The starting design is a nanobody that the modelling cannot place with confidence anywhere on its target, S-adenosylmethionine decarboxylase from Bacteroidota. All structures and outcomes here are computed rather than measured, with each change judged by its predicted interface.

Target sequence: MSNIYKEGLHILATLKEVAMDKLSTYESFALLIQALITAHDLKDLGSVFHNFEGGGFTAVVCLSESHISIHTWPEYALLNMDIYLSNFSRVNDAVVEQLFAALQDYFGGVVHDLVKVKR

Starting nanobody: EVQLVESGGGLVQAGGFLRLSCELRGSTFSRFAMAWFRQAPGKEREFVAGMNSDGDYAEFVKGRFTISRDNAKSTVYLQMSSLKPEDTAIYFCARGVTPRITSPEAQYFYWGRGTQVTVSS

Predicted complex (target, then binder):
């Protein structure tokens, strides 16, 4: 059987009505990300975390099996998130769902503009 | 906000019984593993019992401590029987970041404040 590309699960979402302390700086979020990477046997190939002056942060976590990204907007009490894992070496669809659930619980708020696609 | 609220600790005579409760607030109970840990004075925190999101469980103090849950109340319980002075510790409720039970405390991101259990001889 030939090498057939298996589409991965990509979740895009906005969380609204998120508390300021969760949106302002990345340090606590980075600890959660490390716990999730370990718990799911993911491999961090490099991550960028940046706190903006005046509050808010951006984060991109490059994984061997794709990525996680978070961009917060405290002035609007919201964040945008992006979770994508490939299905090349193993099936990760459940892991993507579990990562989303864990991030949603960490940030709180109300889920908005939720999109799930296979690509 | 995810919150874990323990209750039910106290002073009890050796051979006695105690039921600890841990209420999960601000989150869905069914997507994450729940665990009890304990820390005796001068000791490291150790795994006592855990329950995965499917209801399967593991117990370290076999025969004496039983974990259970009430999904409607978002509450997990630790039923303690035949208590001994060496069970004296602060008991902590913890929630993982995945649905699966593990024993290492590093796998649990959310923690309650703990409840003191003291067993007198």
């Amino acid at each position: 059987m030939s090498n057939i590309y298996k589409e991965g699960l990509h979740i895009l979402a906005t969380l609204k009505e998120v508390a300021m302390d969760k949106l302002s700086t990345y340090e606590s979020f980075a600890l959660l990300i490390q716990a999730l990477i370990t718990a799911h046997d993911l491999k961090d190939l490099g991550s960028v975390f940046h706190n903006f002056e005046g509050g808010g942060f951006t984060a991109v976590v490059c994984l061997s099996e794709s990525h996680i990204s978070i961009h917060t907007w405290p002035e609007y009490a919201l964040l945008n998130m992006d979770i994508y894992l490939s299905n090349f070496s193993r099936v990760n669809d459940a892991v993507v769902e579990q990562l989303f659930a864990a991030l949603q619980d960490y940030f709180g708020g109300v889920v908005h503009d939720l999109v799930k696609v296979k690509r | 906000e995810v919150q874990l609220v323990e209750s039910g600790g106290g002073l009890v005579q050796a051979g006695g019984f105690l039921r600890l409760s841990c209420e999960l607030r601000g989150s869905t109970f069914s997507r994450f593993a729940m665990a009890w840990f304990r820390q005796a004075p001068g000791k490291e925190r150790e795994f006592v019992a855990g329950m995965n999101s499917d209801g399967d469980y593991a117990e370290f103090v076999k025969g004496r401590f039983t974990i259970s849950r009430d999904n409607a109340k978002s509450t997990v319980y630790l039923q303690m029987s035949s208590l001994k002075p060496e069970d004296t510790a602060i008991y902590f409720c913890a929630r993982g970041v995945t649905p699966r039970i593990t024993s290492p405390e590093a796998q649990y991101f959310y923690w309650g404040r703990g409840t003191q259990v003291t067993v007198s001889s």

Numbering runs sequentially along each chain rather than by an antibody scheme. Swaps are always in the binder, and each mutant is made from and compared with the best design so far, called the parent sequence.

Q: Does S27Y/R95M/Y110F cost us any predicted binding?

A: Yes, it does. The mutant puts a large ring in CDR1 and removes a positive charge and a hydroxyl from CDR3. Neither design has a reliable pose, so contacts cannot explain the loss, and the parent sequence stays.

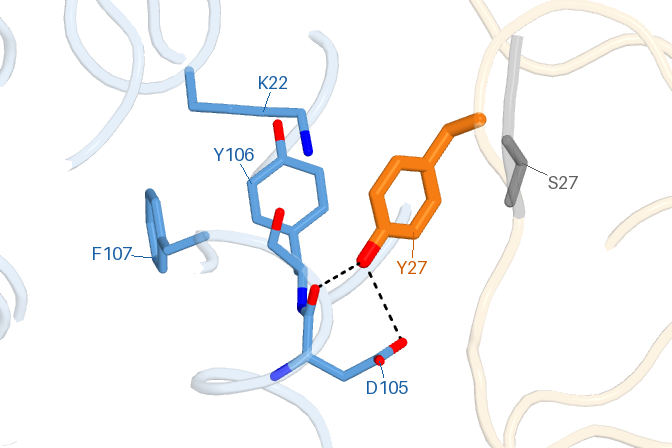
S27Y near target Asp105 and Tyr106, with the old binder laid onto the new pose; old side chains are gray, new ones orange and target residues blue. In every panel, a dashed line is a polar contact in that particular model; the text follows the consensus of the predictions, so the two can differ.

Q: Is P104L/Q107V bad news for predicted binding?

A: No, it is very good news, and this mutant becomes the parent sequence. A credible pose appears, with CDR3's Leu104 against target Thr38 and its Val107 against target Thr38 and Ala39. Nonpolar side chains plausibly suit these small helical residues, and losing proline may free the loop, but the swaps cannot be credited separately.

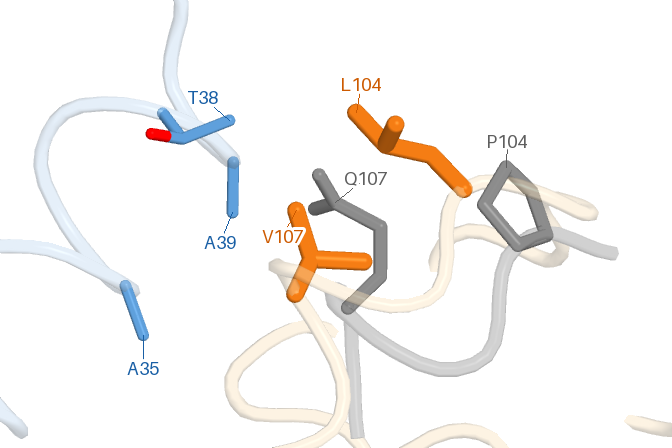
P104L and Q107V beside target Ala35, Thr38 and Ala39.

Q: Which is predicted to bind more tightly, R95H/V97M or the parent sequence?

A: The parent sequence, by far. Its CDR3 forms a salt bridge from Arg95 to target Asp105 and rests Val97 on target Ala35 and Leu36. The mutant has no dependable pose, perhaps because histidine is shorter and mostly neutral, or because methionine is too long for the patch.

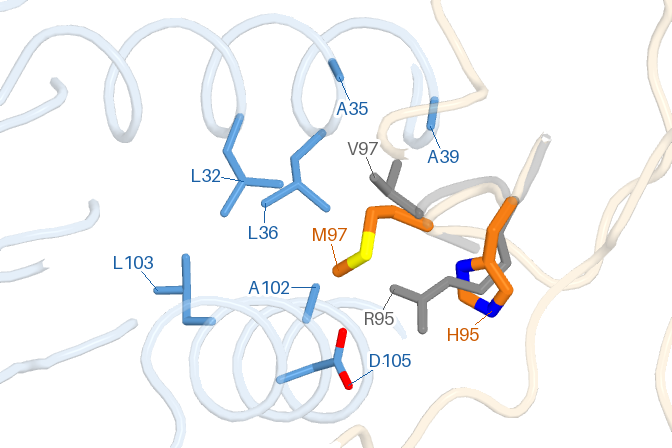
R95H and V97M laid onto the earlier pose, near target Ala35, Leu36 and Asp105.

Q: Is F29T/Y110A a predicted improvement?

A: No, it is a long step backward, with no reliable pose. Binder Phe29 in CDR1 had no steady contact, and binder Tyr110 only grazed target Asp105 and Tyr106. Such sparse contacts do not explain the loss, though either ring might support the loops.

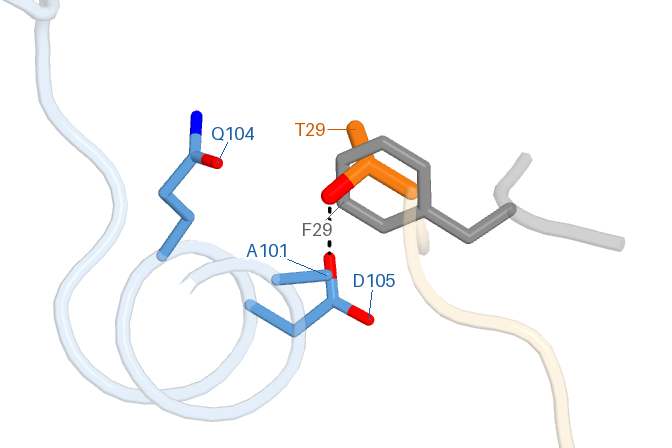
F29T near target Ala101, Gln104 and Asp105.

Q: Do we give up any predicted binding with T98V/F109L?

A: Yes, a great deal. In the parent's CDR3, Thr98 lies against target His40, and Phe109 covers target Leu31, Leu32 and Tyr106. The mutant sheds a hydroxyl and a ring and cannot be placed confidently; either swap could be responsible.

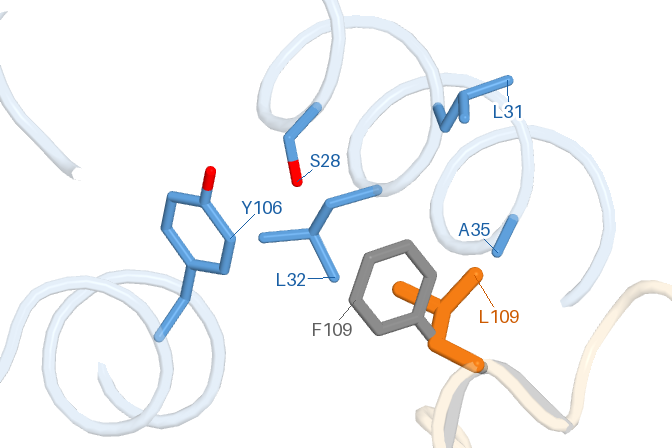
F109L laid onto the earlier pose, near target Leu31, Leu32 and Tyr106.

Q: Does S27T/T98S/F109I spell trouble for predicted binding?

A: No, it helps, and all three swaps are carried forward. Binder Thr27 keeps serine's hydrogen bond to target Asp105, and binder Ser98 stays against target His40. Binder Ile109 retains only Leu32 from the phenylalanine's target patch, while binder Val97 now reaches that leucine too. The ring is evidently dispensable here, which suggests that the lost hydroxyl or leucine's shape hurt the previous mutant.

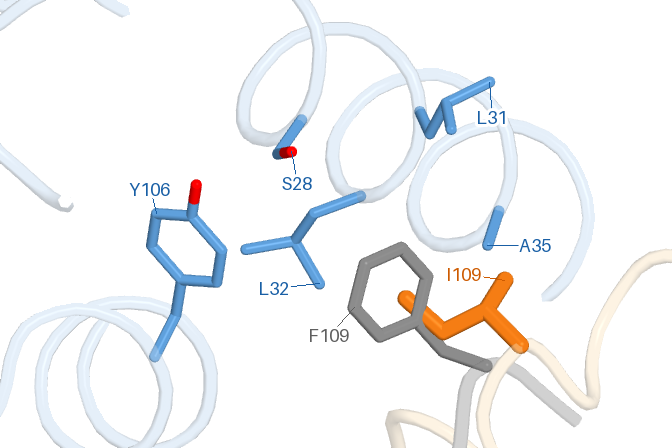
F109I beside target Leu31, Leu32 and Tyr106.

Q: Between T28K/F32M/L104Q and the parent sequence, which has the tighter modelled binding?

A: The parent sequence, by a wide margin. In CDR1, Thr28 hydrogen-bonded to target Asp105, including through the backbone, whereas Lys28 finds no steady partner despite its complementary charge. Binder Met32 keeps phenylalanine's contact with target Ala102 but loses Asp105. Binder Gln104 skims target Thr38 as leucine did, so the loosened hold on the aspartate is the likelier cause.

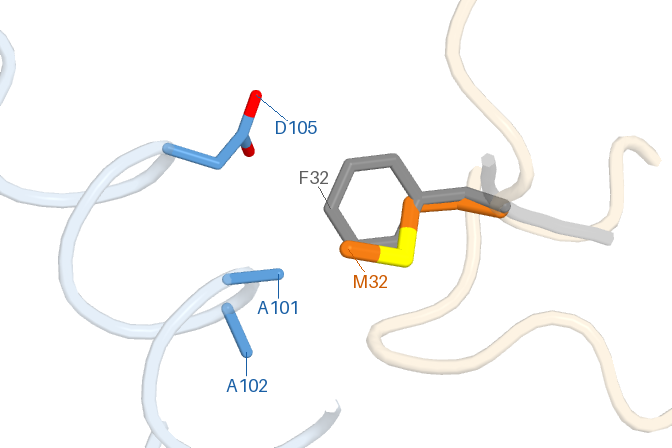
F32M beside target Ala101, Ala102 and Asp105.

Q: Does R95T/S98P improve predicted binding?

A: No, it is far worse, and the pose becomes uncertain. Threonine cannot replace binder Arg95's salt bridge to target Asp105. Proline may also distort CDR3 where Ser98 met target His40.

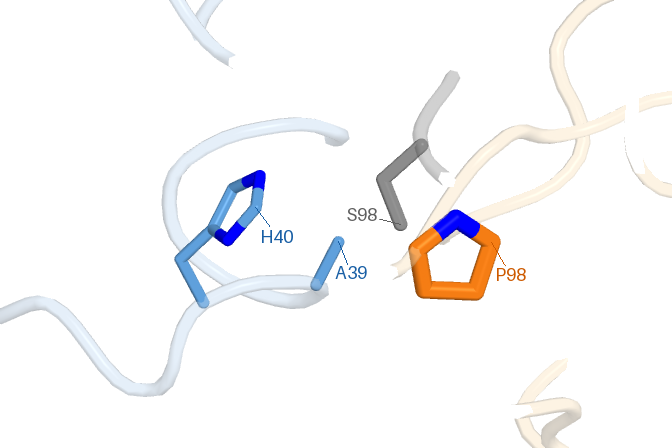
S98P laid onto the earlier pose, near target Ala39 and His40.

Q: Does R100N/V107F cost any predicted binding?

A: Yes, a lot, and no convincing pose remains. CDR3's Arg100 hydrogen-bonded to the backbone of target Ala39 and lay against His40, probably beyond asparagine's reach. Phenylalanine may be too bulky where binder Val107 fitted against target Thr38 and Ala39.

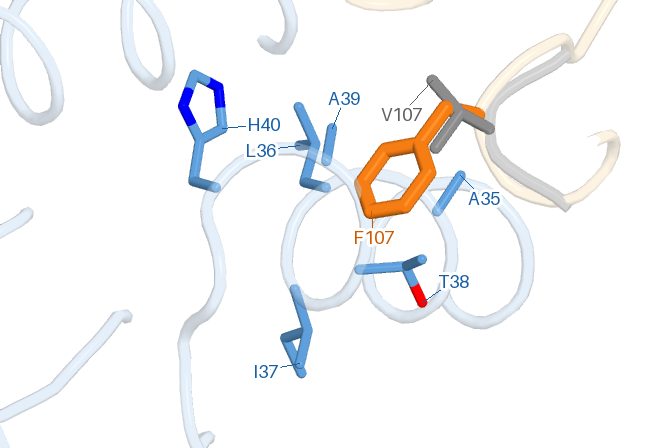
V107F laid onto the earlier pose, near target Ala35, Thr38 and Ala39.

Q: Is V97A/R100Y bad news for modelled binding?

A: Yes, very bad, with the pose again unresolved. Alanine offers less nonpolar surface than binder Val97 brought to target Leu32, Ala35 and Leu36. Tyrosine lacks the charge and flexibility that binder Arg100 brought to target Ala39 and His40, so both swaps are suspects.

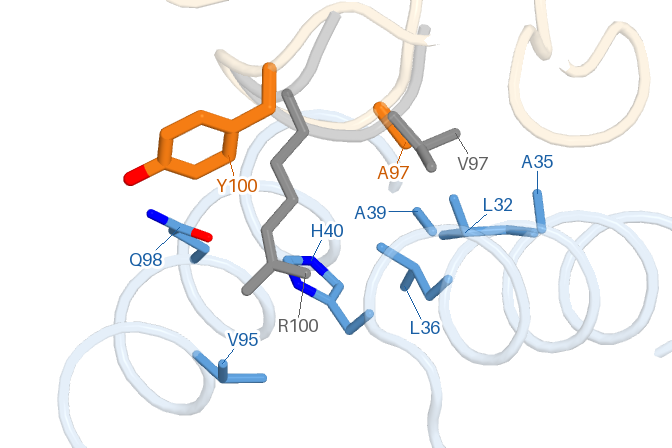
V97A and R100Y laid onto the earlier pose, near target Leu32, Ala35, Leu36, Ala39 and His40.

Q: Which should bind more tightly in the model, R95S/Y110P or the parent sequence?

A: The parent sequence, by far; the mutant has no settled position. Serine cannot form binder Arg95's salt bridge to target Asp105. Proline replaces binder Tyr110's light touch on target Asp105 and Tyr106 and may strain the base of CDR3.

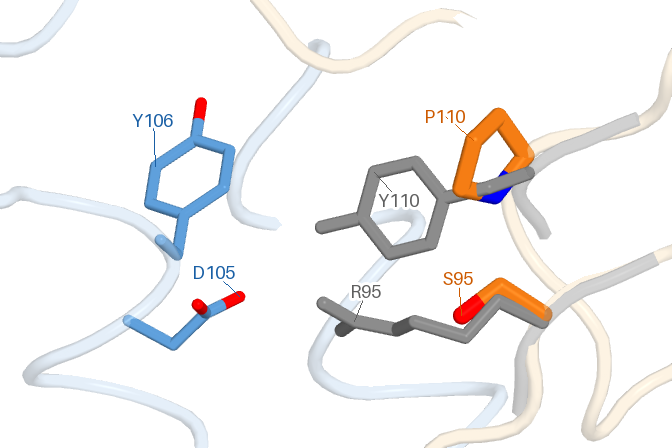
R95S and Y110P laid onto the earlier pose, near target Asp105 and Tyr106.

Q: Is S98R/Y110I a predicted step forward?

A: No, it is a large step back, without a trustworthy pose. Arginine may crowd the spot where binder Ser98 met target His40. Isoleucine also removes the binder's Tyr110 ring from beside target Asp105 and Tyr106, so the blame cannot be assigned.

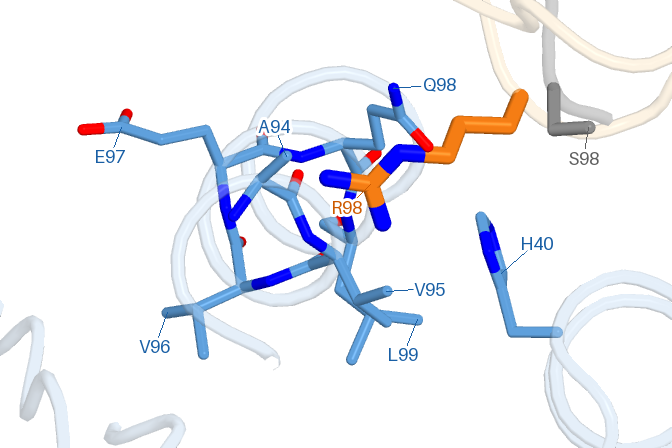
S98R laid onto the earlier pose, near target His40, Val95 and Gln98.

Q: Is any predicted binding lost with L104F/Y110L?

A: Yes, much of it, along with a reliable pose. Binder Leu104 only brushed target Thr38, and binder Tyr110 was similarly peripheral to target Asp105 and Tyr106. These contacts explain little, although the repeated losses without the tyrosine hint at a structural role.

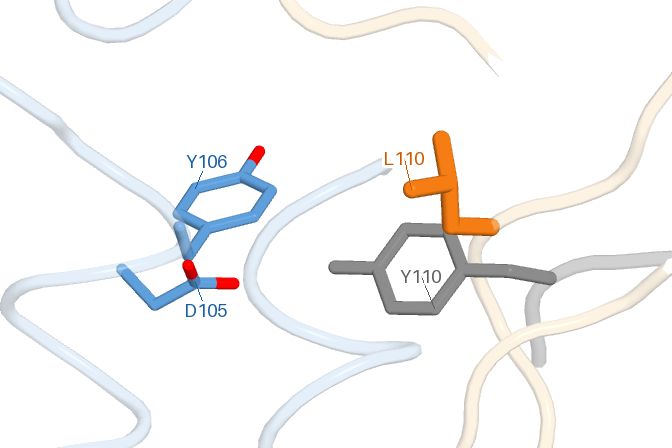
Y110L near target Asp105 and Tyr106.

Q: Is R100K/Y110F unwelcome news for predicted binding?

A: Yes, though the loss is less severe. Binder Lys100 forms a salt bridge with target Asp41 but gives up arginine's backbone hydrogen bond to Ala39 and its contact with His40. Binder Phe110 loses tyrosine's faint contacts. Keeping both the charge and the ring may limit the damage, but the new salt bridge does not make the mutant better.

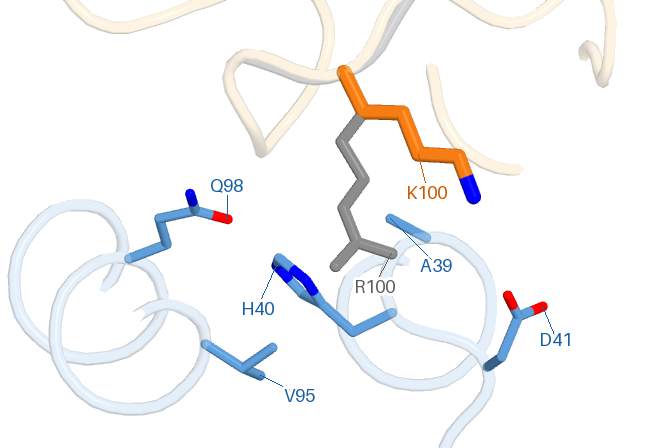
R100K beside target Ala39, His40 and Asp41.

Q: Compare M34T/A106E with the parent sequence: which is predicted to bind more tightly?

A: The mutant, which becomes the parent sequence. CDR3's Ala106 hardly reached target Ala35, whereas the longer Glu106 lies against target Thr38, and binder Arg100 gains a hydrogen bond to that threonine's backbone. CDR1 position 34 has no steady contact before or after, though an indirect contribution remains possible.

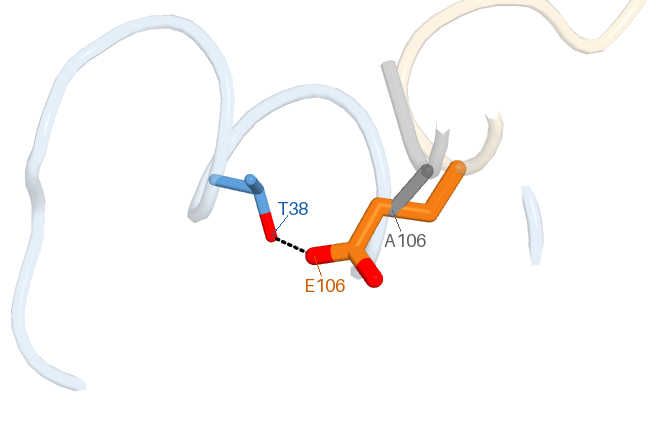
A106E beside target Thr38.

Q: Does R100T/S103T improve on the parent sequence's predicted binding?

A: No, it is a step backward. Binder Arg100 now hydrogen-bonds to the backbone of target Thr38 and Ala39, rests on Ala39 and forms a salt bridge with Asp41. The short, neutral Thr100 merely grazes Ala39, and binder Glu106 loses target Thr38. Binder position 103 makes no steady contact either way, so losing arginine is the likelier cause.

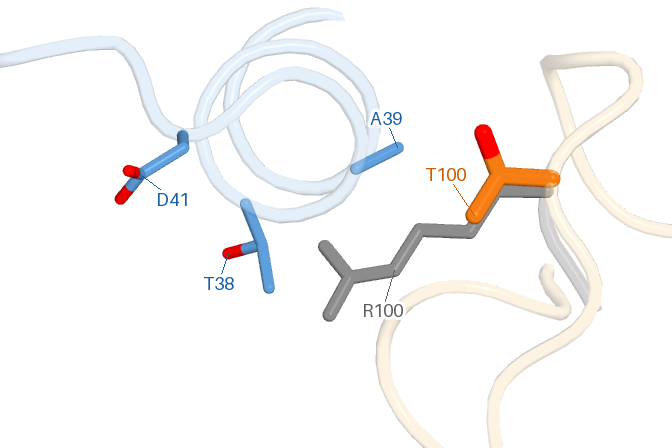
R100T beside target Thr38, Ala39 and Asp41.

Q: Does F32L/V107I carry a cost in predicted binding?

A: Yes, a heavy one, and the pose is no longer dependable. Leucine lacks the flat face that binder Phe32 laid on target Ala102 and Asp105. Isoleucine's extra carbon may also disturb binder Val107's fit against target Thr38 and Ala39.

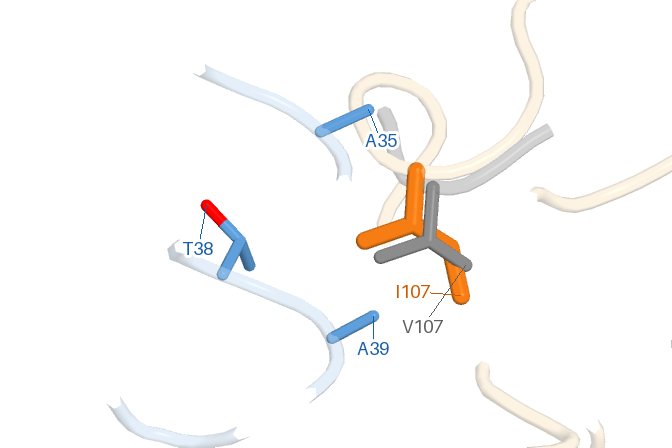
V107I near target Ala35, Thr38 and Ala39.

Q: Is R100N/L104M/V107I bad news for expected binding?

A: Yes, very. Binder Ile107 keeps valine's contacts and binder Met104 presses more firmly on target Thr38, but binder Asn100 only skims target Ala39, losing arginine's hydrogen bonds and salt bridge. Elsewhere in the binder, Glu106 leaves target Thr38, Phe32 trades target Asp105 for Ala101, and Val2 meets Asp105. The new packing apparently cannot make up for the lost polar anchor.

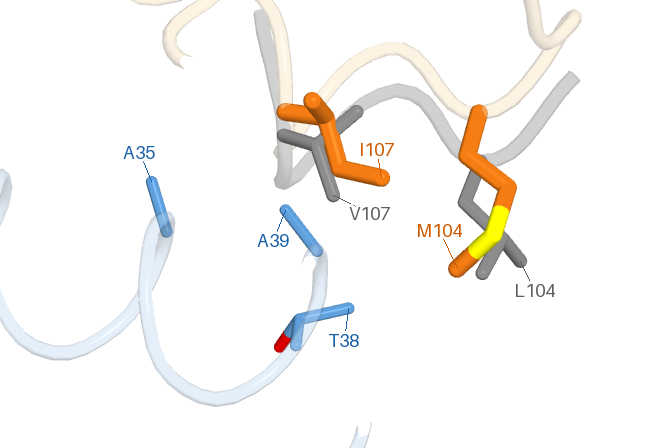
L104M and V107I beside target Ala35, Thr38 and Ala39.

Q: Which has the tighter predicted binding, S98Q/R100H or the parent sequence?

A: The parent sequence, by a long way. Binder Gln98 lies against target Ala39, where serine only brushed Ala39 and His40. Binder His100, however, holds no steady contact, and the loss of arginine's links to target Thr38, Ala39 and Asp41 probably outweighs that gain.

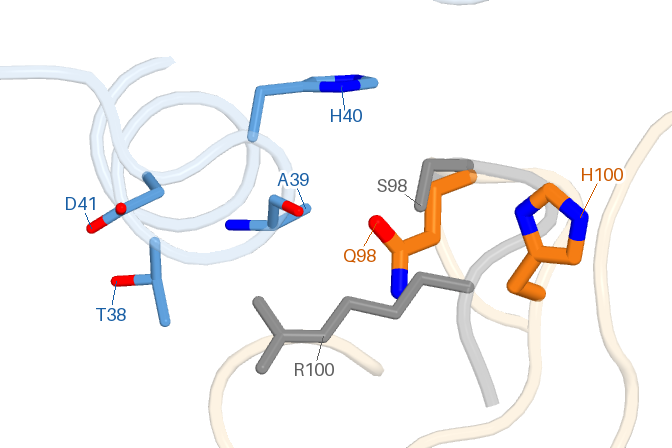
S98Q and R100H near target Thr38, Ala39, His40 and Asp41.

The best design overall carries S27T/M34T/T98S/P104L/A106E/Q107V/F109I. It is predicted to bind far better than the start, although its modelled interface is only moderately confident.

Final sequence: EVQLVESGGGLVQAGGFLRLSCELRGTTFSRFATAWFRQAPGKEREFVAGMNSDGDYAEFVKGRFTISRDNAKSTVYLQMSSLKPEDTAIYFCARGVSPRITSLEEVYIYWGRGTQVTVSS

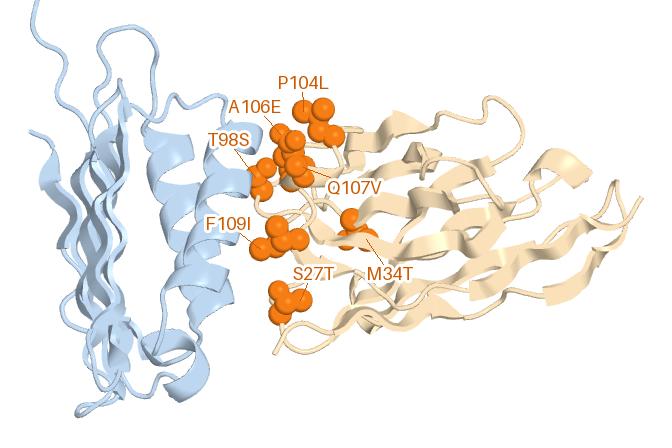
The final complex, with the target pale blue, the binder pale orange and side chains that differ from the start as orange spheres.

The predictions favor a binder that covers a helical, largely nonpolar patch and anchors at two aspartates. Target Asp105 takes a salt bridge from binder Arg95 and a hydrogen bond from a small hydroxyl side chain at binder position 27. Binder Phe32 lies against that aspartate and target Ala102, while binder Arg31 and Pro99 rest on target Ala101 and Gln98, respectively. At the other anchor, binder Arg100 offers the length, charge and hydrogen-bond donors to reach both target Asp41 and the backbone of Thr38 and Ala39.

Between the anchors, the predictions favor compact, branched side chains: binder Val97 on target Leu32, Ala35 and Leu36, binder Ile109 on target Leu32, and binder Val107 on target Thr38 and Ala39. Binder Leu104 and Glu106 flank target Thr38, and binder position 98 does best small and polar.

The swaps to avoid appear to be those that replace binder Arg95 or Arg100, resize Val97 or Val107, enlarge position 98, or remove Thr28, Phe32 or the barely contacting Tyr110. Since every mutant combines swaps, these preferences for single positions remain inferences.